# Designing a minibinder for a Vulcanisaeta methyltransferase

The target is a class I SAM-dependent methyltransferase from Vulcanisaeta.

Target sequence: MSLAIMGDGMYEELRHFNEKVARAYRLEELPLCWVYIVTARVLRSIVRPPARILEIGPGTGRLANMLAGYGYYVVGVDISLPMLRQARRFNRPDFINGTSWQMPIVNGRFDAVVATLTLHHWSKREESIRIIYELLRPGSALIIVEADKDRVRFVGSHGCTERCFTELLSPYFSISIRKMFPLIIAIGKKLK

Starting binder: MREVRDKLNQLIDVDDDGNAEIPGQSPGRATAEYDEDNDRWIVDLTYRDADTDEEVTSTIFLR

Structure prediction before any mutation:
């Protein structure tokens, strides 16, 4: 659940993702549209359309559709089939039911991977990063946007710190960090 | 499968018969149907996960 946004217990219950929950979750995403705008601005500063973008945890597809509107070719990966059904519009992105650590797709085809407020759902973070590295073309980037746990203390298991990102990404990526309260943005560049 | 294969080959390496090559995994099977109500292809990719030794199905939605 990409935006199961998430206080621990309540949001874990939402992870069962039936169709009623998916519809309610879509309505709850509206206050987070500004985070999607930030993510899109960061992506556009790094990768010009047309480009192939993988979004991990697109939910109902608000960011994916925004990026498609800018001319990107977007593929979304989400564990929730009901969430993927809510991603409806003409010229909409393609979607895969899956997880960040189990994406049965070809290597080397993406110009960027983006993940917004989804890291706490990654049960196998290190494996996810390895797989993402393989999916990216050389010279391409991974962009992860999270609540900044160094600056915002009431996020529970959500968010990441600069250290959290450095430890996670440095085995594979050359890392840049941008901070935009209350967000921290990691940009990992695949050099080879 | 032939009708959707060109789109699908941007994401998974599949032949006209539905045989799929998946990085680091055993070969998989893909079946496709067109969802007229939502104007999209629904592709079910089934493979045996090398790490868990369990059969996994991933669903792919293509326009």
């Amino acid at each position: 659940m990409s935006l199961a946004i998430m206080g621990d217990g309540m949001y874990e219950e939402l992870r069962h993702f039936n169709e009623k929950v998916a519809r309610a979750y879509r309505l709850e995403e509206l206050p987070l549209c500004w985070v999607y705008i930030v993510t899109a601005r960061v992506l556009r500063s790094i990768v010009r359309p047309p480009a192939r973008i993988l979004e991990i945890g697109p939910g109902t597809g608000r960011l994916a559709n925004m990026l498609a509107g800018y001319g990107y070719y977007v593929v979304g990966v989400d564990i929730s089939l009901p969430m993927l059904r809510q991603a409806r519009r003409f010229n909409r992105p393609d979607f895969i039911n899956g997880t960040s650590w189990q994406m049965p797709i070809v290597n080397g085809r993406f110009d960027a991977v983006v993940a917004t407020l989804t890291l706490h759902h990654w049960s196998k973070r290190e494996e996810s990063i390895r797989i993402i590295y393989e999916l990216l073309r050389p010279g391409s980037a991974l962009i992860i946007v999270e609540a900044d746990k160094d600056r915002v203390r009431f996020v529970g298991s959500h968010g990441c710190t600069e250290r959290c990102f450095t430890e996670l990404l440095s085995p594979y990526f050359s890392i840049s960090i941008r901070k935009m309260f209350p967000l921290i943005i990691a940009i990992g560049k695949k050099l080879k | 499968m032939r009708e959707v294969r060109d789109k699908l080959n941007q994401l998974i390496d599949v032949d006209d018969d539905g045989n799929a090559e998946i990085p680091g995994q055993s070969p998989g099977r893909a079946t496709a149907e067109y969802d007229e109500d939502n104007d999209r292809w629904i592709v079910d990719l089934t493979y045996r996960d090398a790490d868990t030794d369990e059969e996994v199905t991933s669903t792919i939605f293509l326009r």

All structures and changes in binding described here are computed predictions, with no measurement to confirm them.

## Trial 1: L11->I and S58->T

Once L11->I and S58->T are made, the binder is predicted to grip the target about as tightly as before. In the binder's first helix, I11 keeps leucine's contact with target V75 and its backbone hydrogen bond to V106, and also reaches I96 and I105. On the fourth strand, T58 trades serine's hydrogen bond to the target N97 backbone for contact with P104. The effects may cancel or both be small. The starting binder remains the working design.

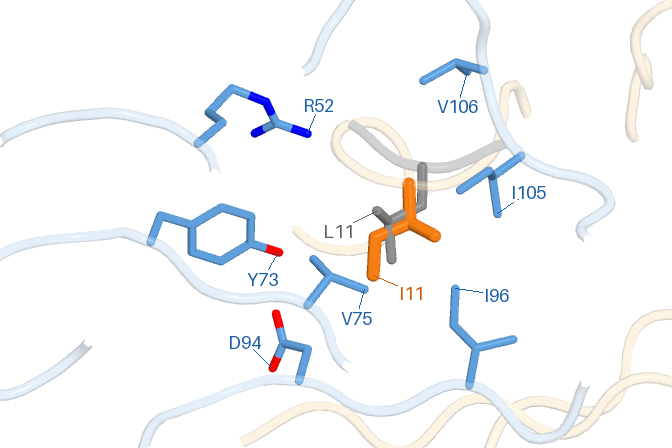
Binder L11->I near target V75, I96, I105 and V106, with the old side chain gray, the new one orange and target residues blue. Here and below, any dashes link polar atoms that lie close in one sampled model; a bond that most other predictions lack is treated as absent in the text.

## Trial 2: I12->P

Swap in I12->P and the binder ends up much weaker in the prediction. Loop residue I12 rests against target I105, but the proline variant yields no reliable bound structure. Proline's rigid ring may distort the backbone beside binder L11. I12 stays.

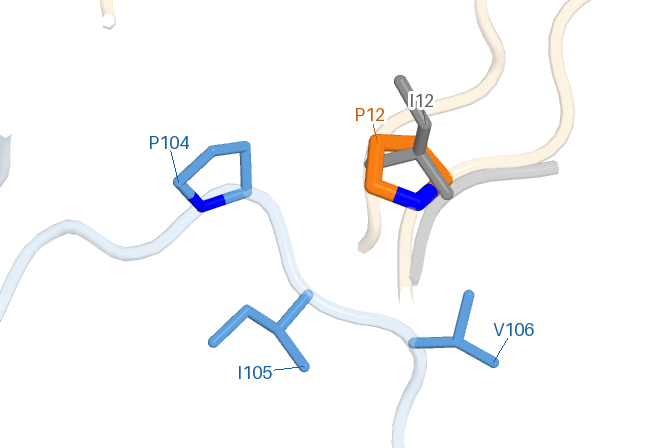
Binder I12->P near target P104, I105 and V106.

## Trial 3: S58->N

The predicted affinity conferred by S58->N exceeds that of the working design. Asparagine keeps serine's hydrogen bond to the target N97 backbone, adds one to Q102 and touches P104. Its longer amide side chain, both donor and acceptor, seems suited to bridging these polar groups. Binder Y47 also gains a hydrogen bond to Q102, although I12 and V56 lose contacts. N58 joins the working design.

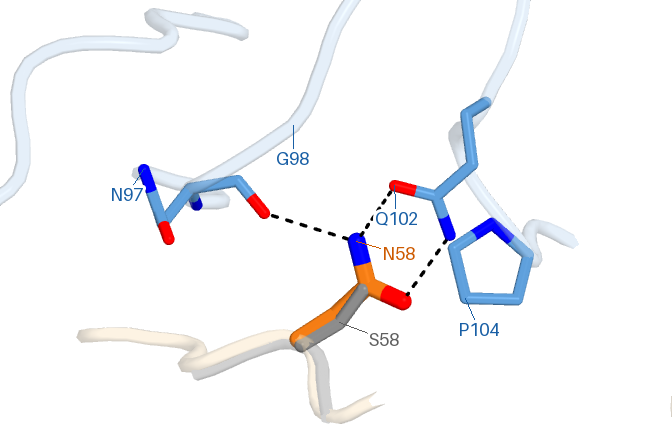
Binder S58->N near target N97, Q102 and P104.

## Trial 4: Q10->L

Versus the working design, the Q10->L variant is predicted to be about an equally good binder. This helix position keeps its backbone hydrogen bond to target R52, while nonpolar contact with R52 replaces glutamine's side-chain hydrogen bond. That exposed bond therefore looks dispensable. Q10 is retained.

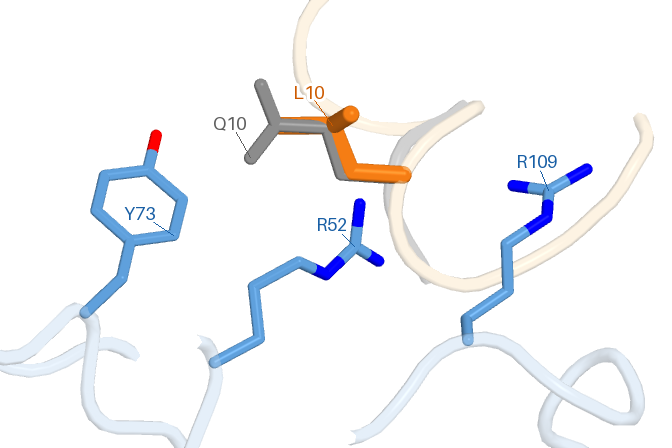
Binder Q10->L near target R52, Y73 and R109.

## Trial 5: L11->M and N58->Y

The variant with L11->M and N58->Y is predicted to be a far weaker binder than the working design. M11 preserves leucine's contacts and adds target I96. Y58 lies against target Q102, M103 and P104 but gives up asparagine's hydrogen bonds, and binder I22 and Y47 lose touch with P104. The ring may crowd its neighbors, though this trial cannot separate the replacements. Neither is kept.

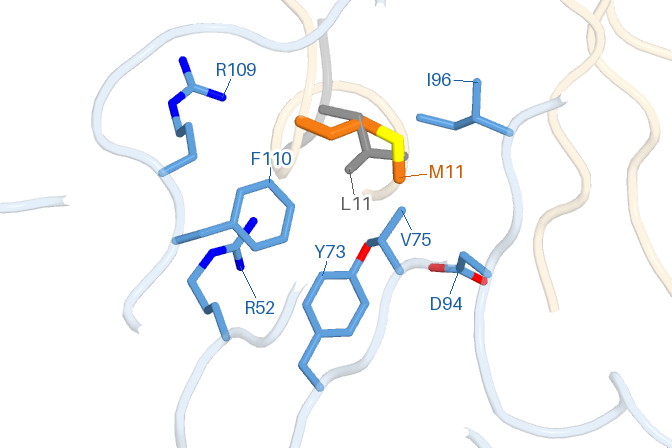
Binder L11->M near target V75, I96 and F110.

## Trial 6: P23->L and F61->M

Once P23->L and F61->M are introduced, the binder becomes much weaker in the model. Loop residue P23 touches target N107, whereas leucine finds no lasting partner. On the fourth strand, F61 nestles among target L81, L84, R85 and F95; methionine keeps L84 and F95 and reaches R88, but leaves L81 and R85. Losing either rigid ring could be costly, and new polar contacts elsewhere do not compensate. Both replacements are dropped.

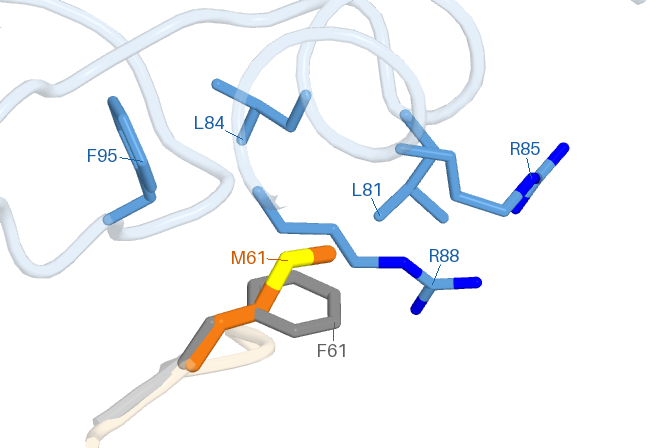
Binder F61->M near target L81, L84, R85, R88 and F95.

## Trial 7: L11->M

Once L11->M is made alone, the binder is expected to grip more loosely than the working design. Methionine again adds target I96 to leucine's contacts, but binder P23 loses target N107 and binder Y47 loses P104. Perhaps the longer, flexible side chain shifts how the binder sits. The milder loss suggests that N58->Y contributed in trial 5. L11 stays.

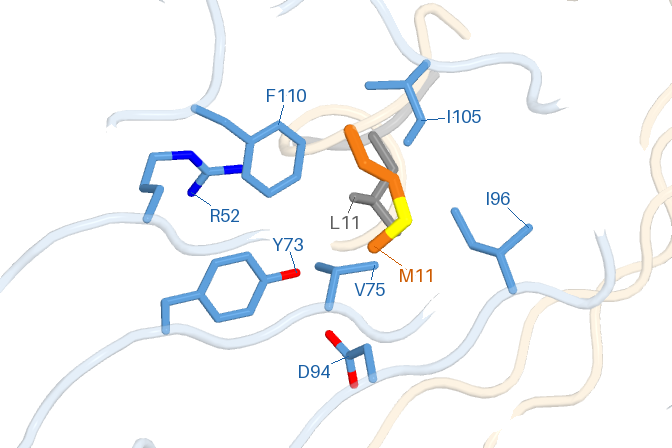
Binder L11->M near target V75, I96, I105 and F110.

## Trial 8: L11->S

Swap in L11->S and the binder ends up far weaker by prediction, with no dependable placement on the target. Small, polar serine probably cannot cover the hydrophobic surface around target V75 as leucine does. Given the methionine result too, this site appears to prefer a compact, branched hydrophobic side chain. Serine is discarded.

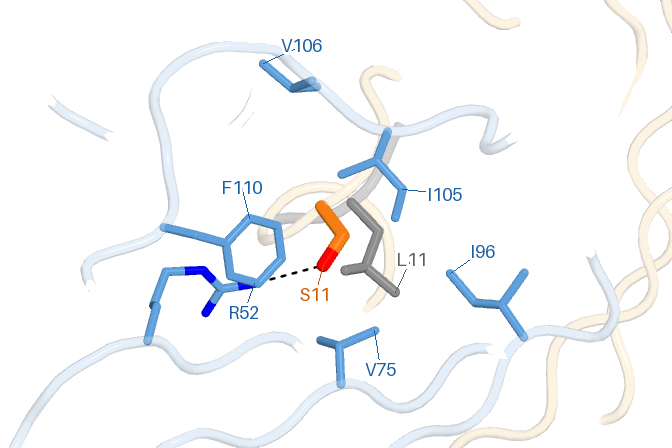
Binder L11->S near target V75, I96, V106 and F110.

## Trial 9: F61->V

The computed affinity conferred by F61->V trails that of the working design by a wide margin. No trustworthy complex emerges, so the explanation rests on the old contacts. Valine is hydrophobic and comfortable in strands, but probably too short to span target L81, L84 and F95 as phenylalanine does. F61 stays.

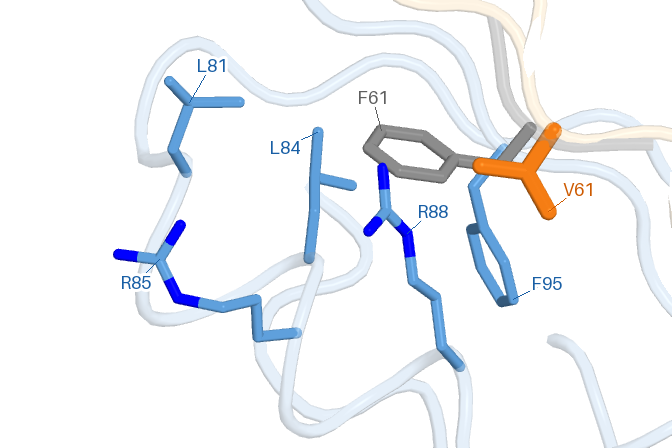
Binder F61->V near target L81, L84 and F95.

## Trial 10: Q10->L and N58->V

Versus the working design, the variant with Q10->L and N58->V is predicted to be the weaker binder. L10 loses its hydrogen bonds to target R52 and only grazes the surface. V58 still touches target P104 but cannot bond to N97 or Q102 through its side chain, and binder Y47 loses its Q102 bond too. Since Q10->L alone was neutral, valine is the likelier cause. Neither is adopted.

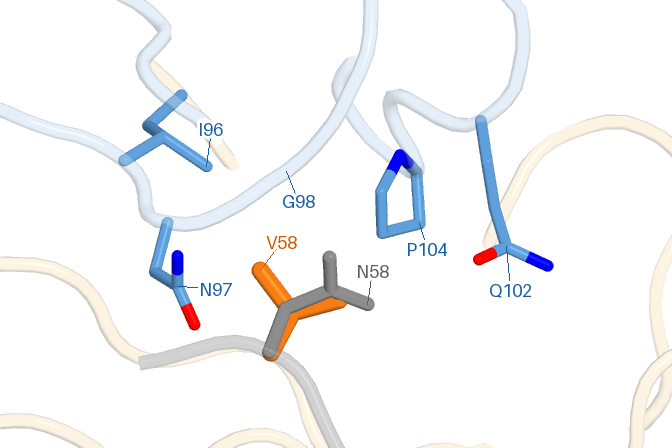
Binder N58->V near target N97, Q102 and P104.

## Trial 11: R40->H and T59->Y

The variant with R40->H and T59->Y is modelled as a stronger binder than the working design. On the third strand, R40 hydrogen-bonds to the backbone of target L84 and R85, whereas H40 leans against R88. Removing a positive charge near those arginines may help. Y59 preserves threonine's backbone pairing with target N97, and its side chain lies against N97 instead of L81. Binder K7 also gains a salt bridge to target D94, and binder R63 gains hydrogen bonds to the target backbone. Both replacements are carried forward, their separate contributions unknown.

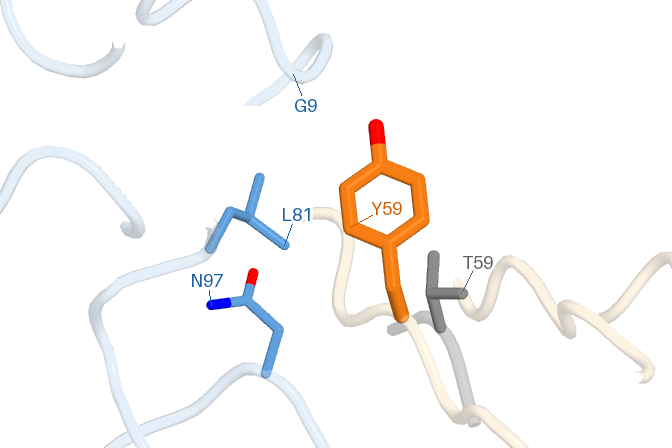
Binder T59->Y near target G9, L81 and N97.

## Trial 12: N58->Y

Once N58->Y is introduced, the binder becomes far weaker in the prediction. Tyrosine touches target G98, Q102, M103 and P104 and even hydrogen-bonds to the Q102 backbone. However, asparagine's bond to the N97 backbone disappears, and binder K7, I22 and P23 each lose an interaction. The ring seems too bulky for this site, whatever contacts it adds. N58 stays.

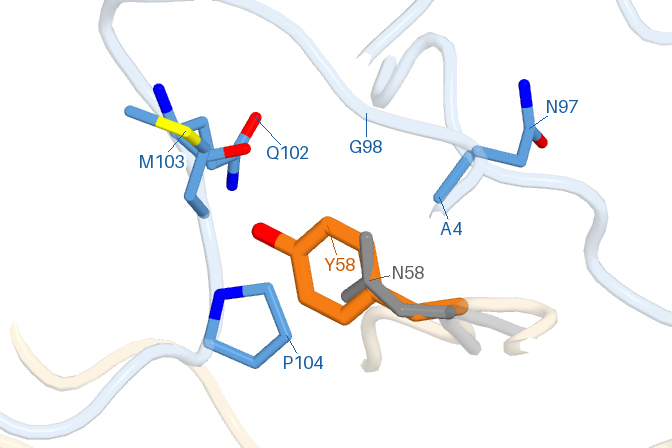
Binder N58->Y near target N97, G98, Q102, M103 and P104.

## Trial 13: Y59->A and I60->V

Once Y59->A and I60->V are made, the binder is predicted to hold the target more loosely than the working design does. A59 keeps the backbone pairing with target N97 but loses the ring's contact with it. V60 still meets target I96, with a shorter side chain. Either truncation could reduce the surface buried along this strand, and both are set aside.

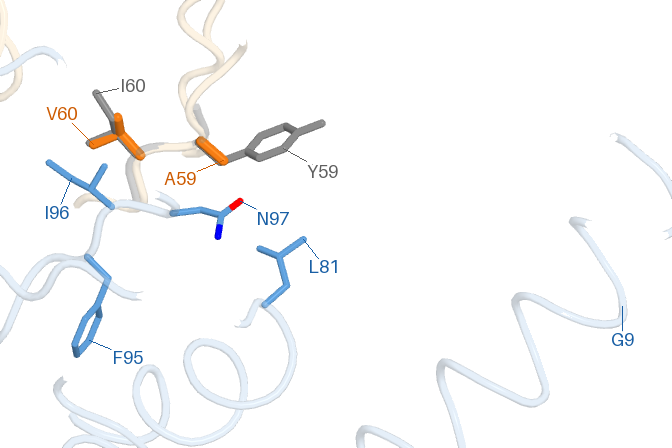
Binder Y59->A and I60->V near target L81, F95, I96 and N97.

## Trial 14: K7->R and N38->D

Swap in K7->R and N38->D and the binder ends up stronger in the prediction. In the first helix, R7 repeats lysine's contact with target Y73 and its salt bridge to D94. Loop residue N38 has no consistent partner in the working design, whereas negatively charged D38 forms salt bridges with target R85 and R88. That charge pairing is a plausible explanation, although neither replacement is tested alone. Both enter the working design.

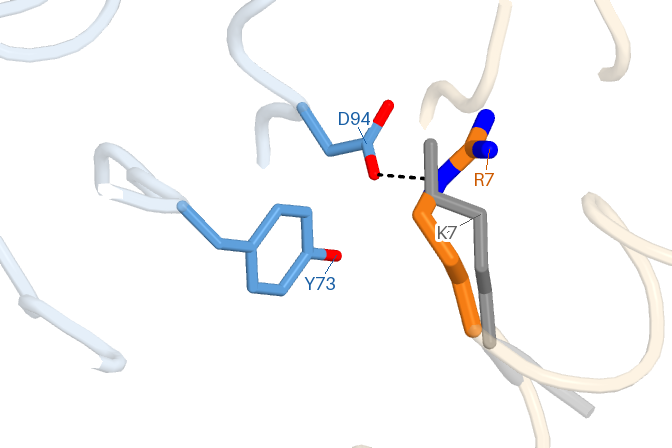
Binder K7->R beside target Y73 and D94.

## Trial 15: P23->G

The predicted affinity conferred by P23->G trails that of the working design. Proline sits against target I105 and N107, and glycine maintains neither contact. Binder Y47 and N58 also lose their hydrogen bonds to target Q102, as does Q10 its backbone bond to R52. Proline may both supply contact surface and hold the loop in shape, so it stays.

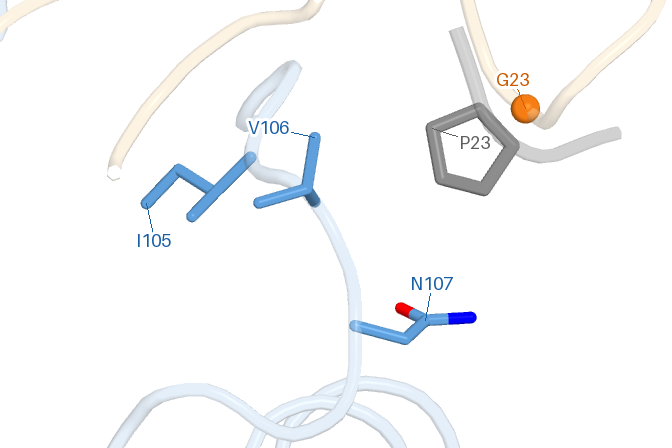
Binder P23->G near target I105, V106 and N107.

## The final design

The best design comes from trial 14 and carries K7->R, N38->D, R40->H, S58->N and T59->Y. It is predicted to bind far more strongly than the starting binder, with a confidently modelled interface.

Final binder: MREVRDRLNQLIDVDDDGNAEIPGQSPGRATAEYDEDDDHWIVDLTYRDADTDEEVTNYIFLR

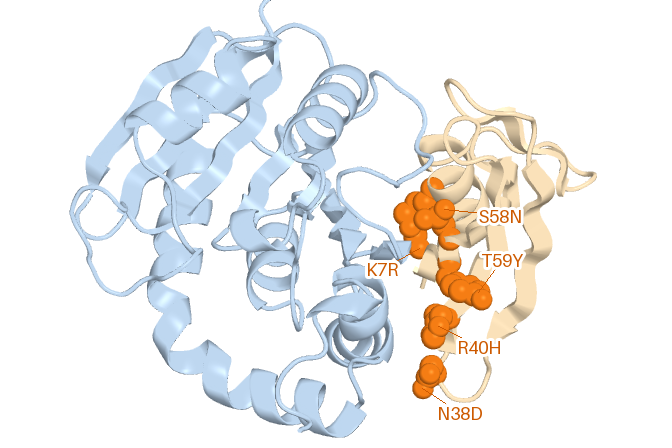
The final complex, with the target pale blue, the binder pale orange and side chains that differ from the start as orange spheres.

## What this target wants from a binder

The predictions favor a binder strand that pairs with target F95 and N97, flanked by well-fitted hydrophobic side chains. Binder position 61 wants a large one, phenylalanine, against target L81, L84 and F95. Position 11 wants leucine, or possibly isoleucine, against target V75. Binder I22, L45 and Y47 cover target P104, with P23 beside I105 and N107.

At binder position 58, the predictions favor asparagine, compact and able to bond to target N97 and Q102. Evidence from paired replacements supports Y59 and I60 along the strand, D38 and H40 facing the target's R85 and R88, and a positive residue at position 7 facing D94. Position 10 tolerates either glutamine or leucine.

The predictions argue against proline at binder position 12, serine or methionine at 11, glycine at 23, tyrosine and probably valine at 58, and a small side chain at 61.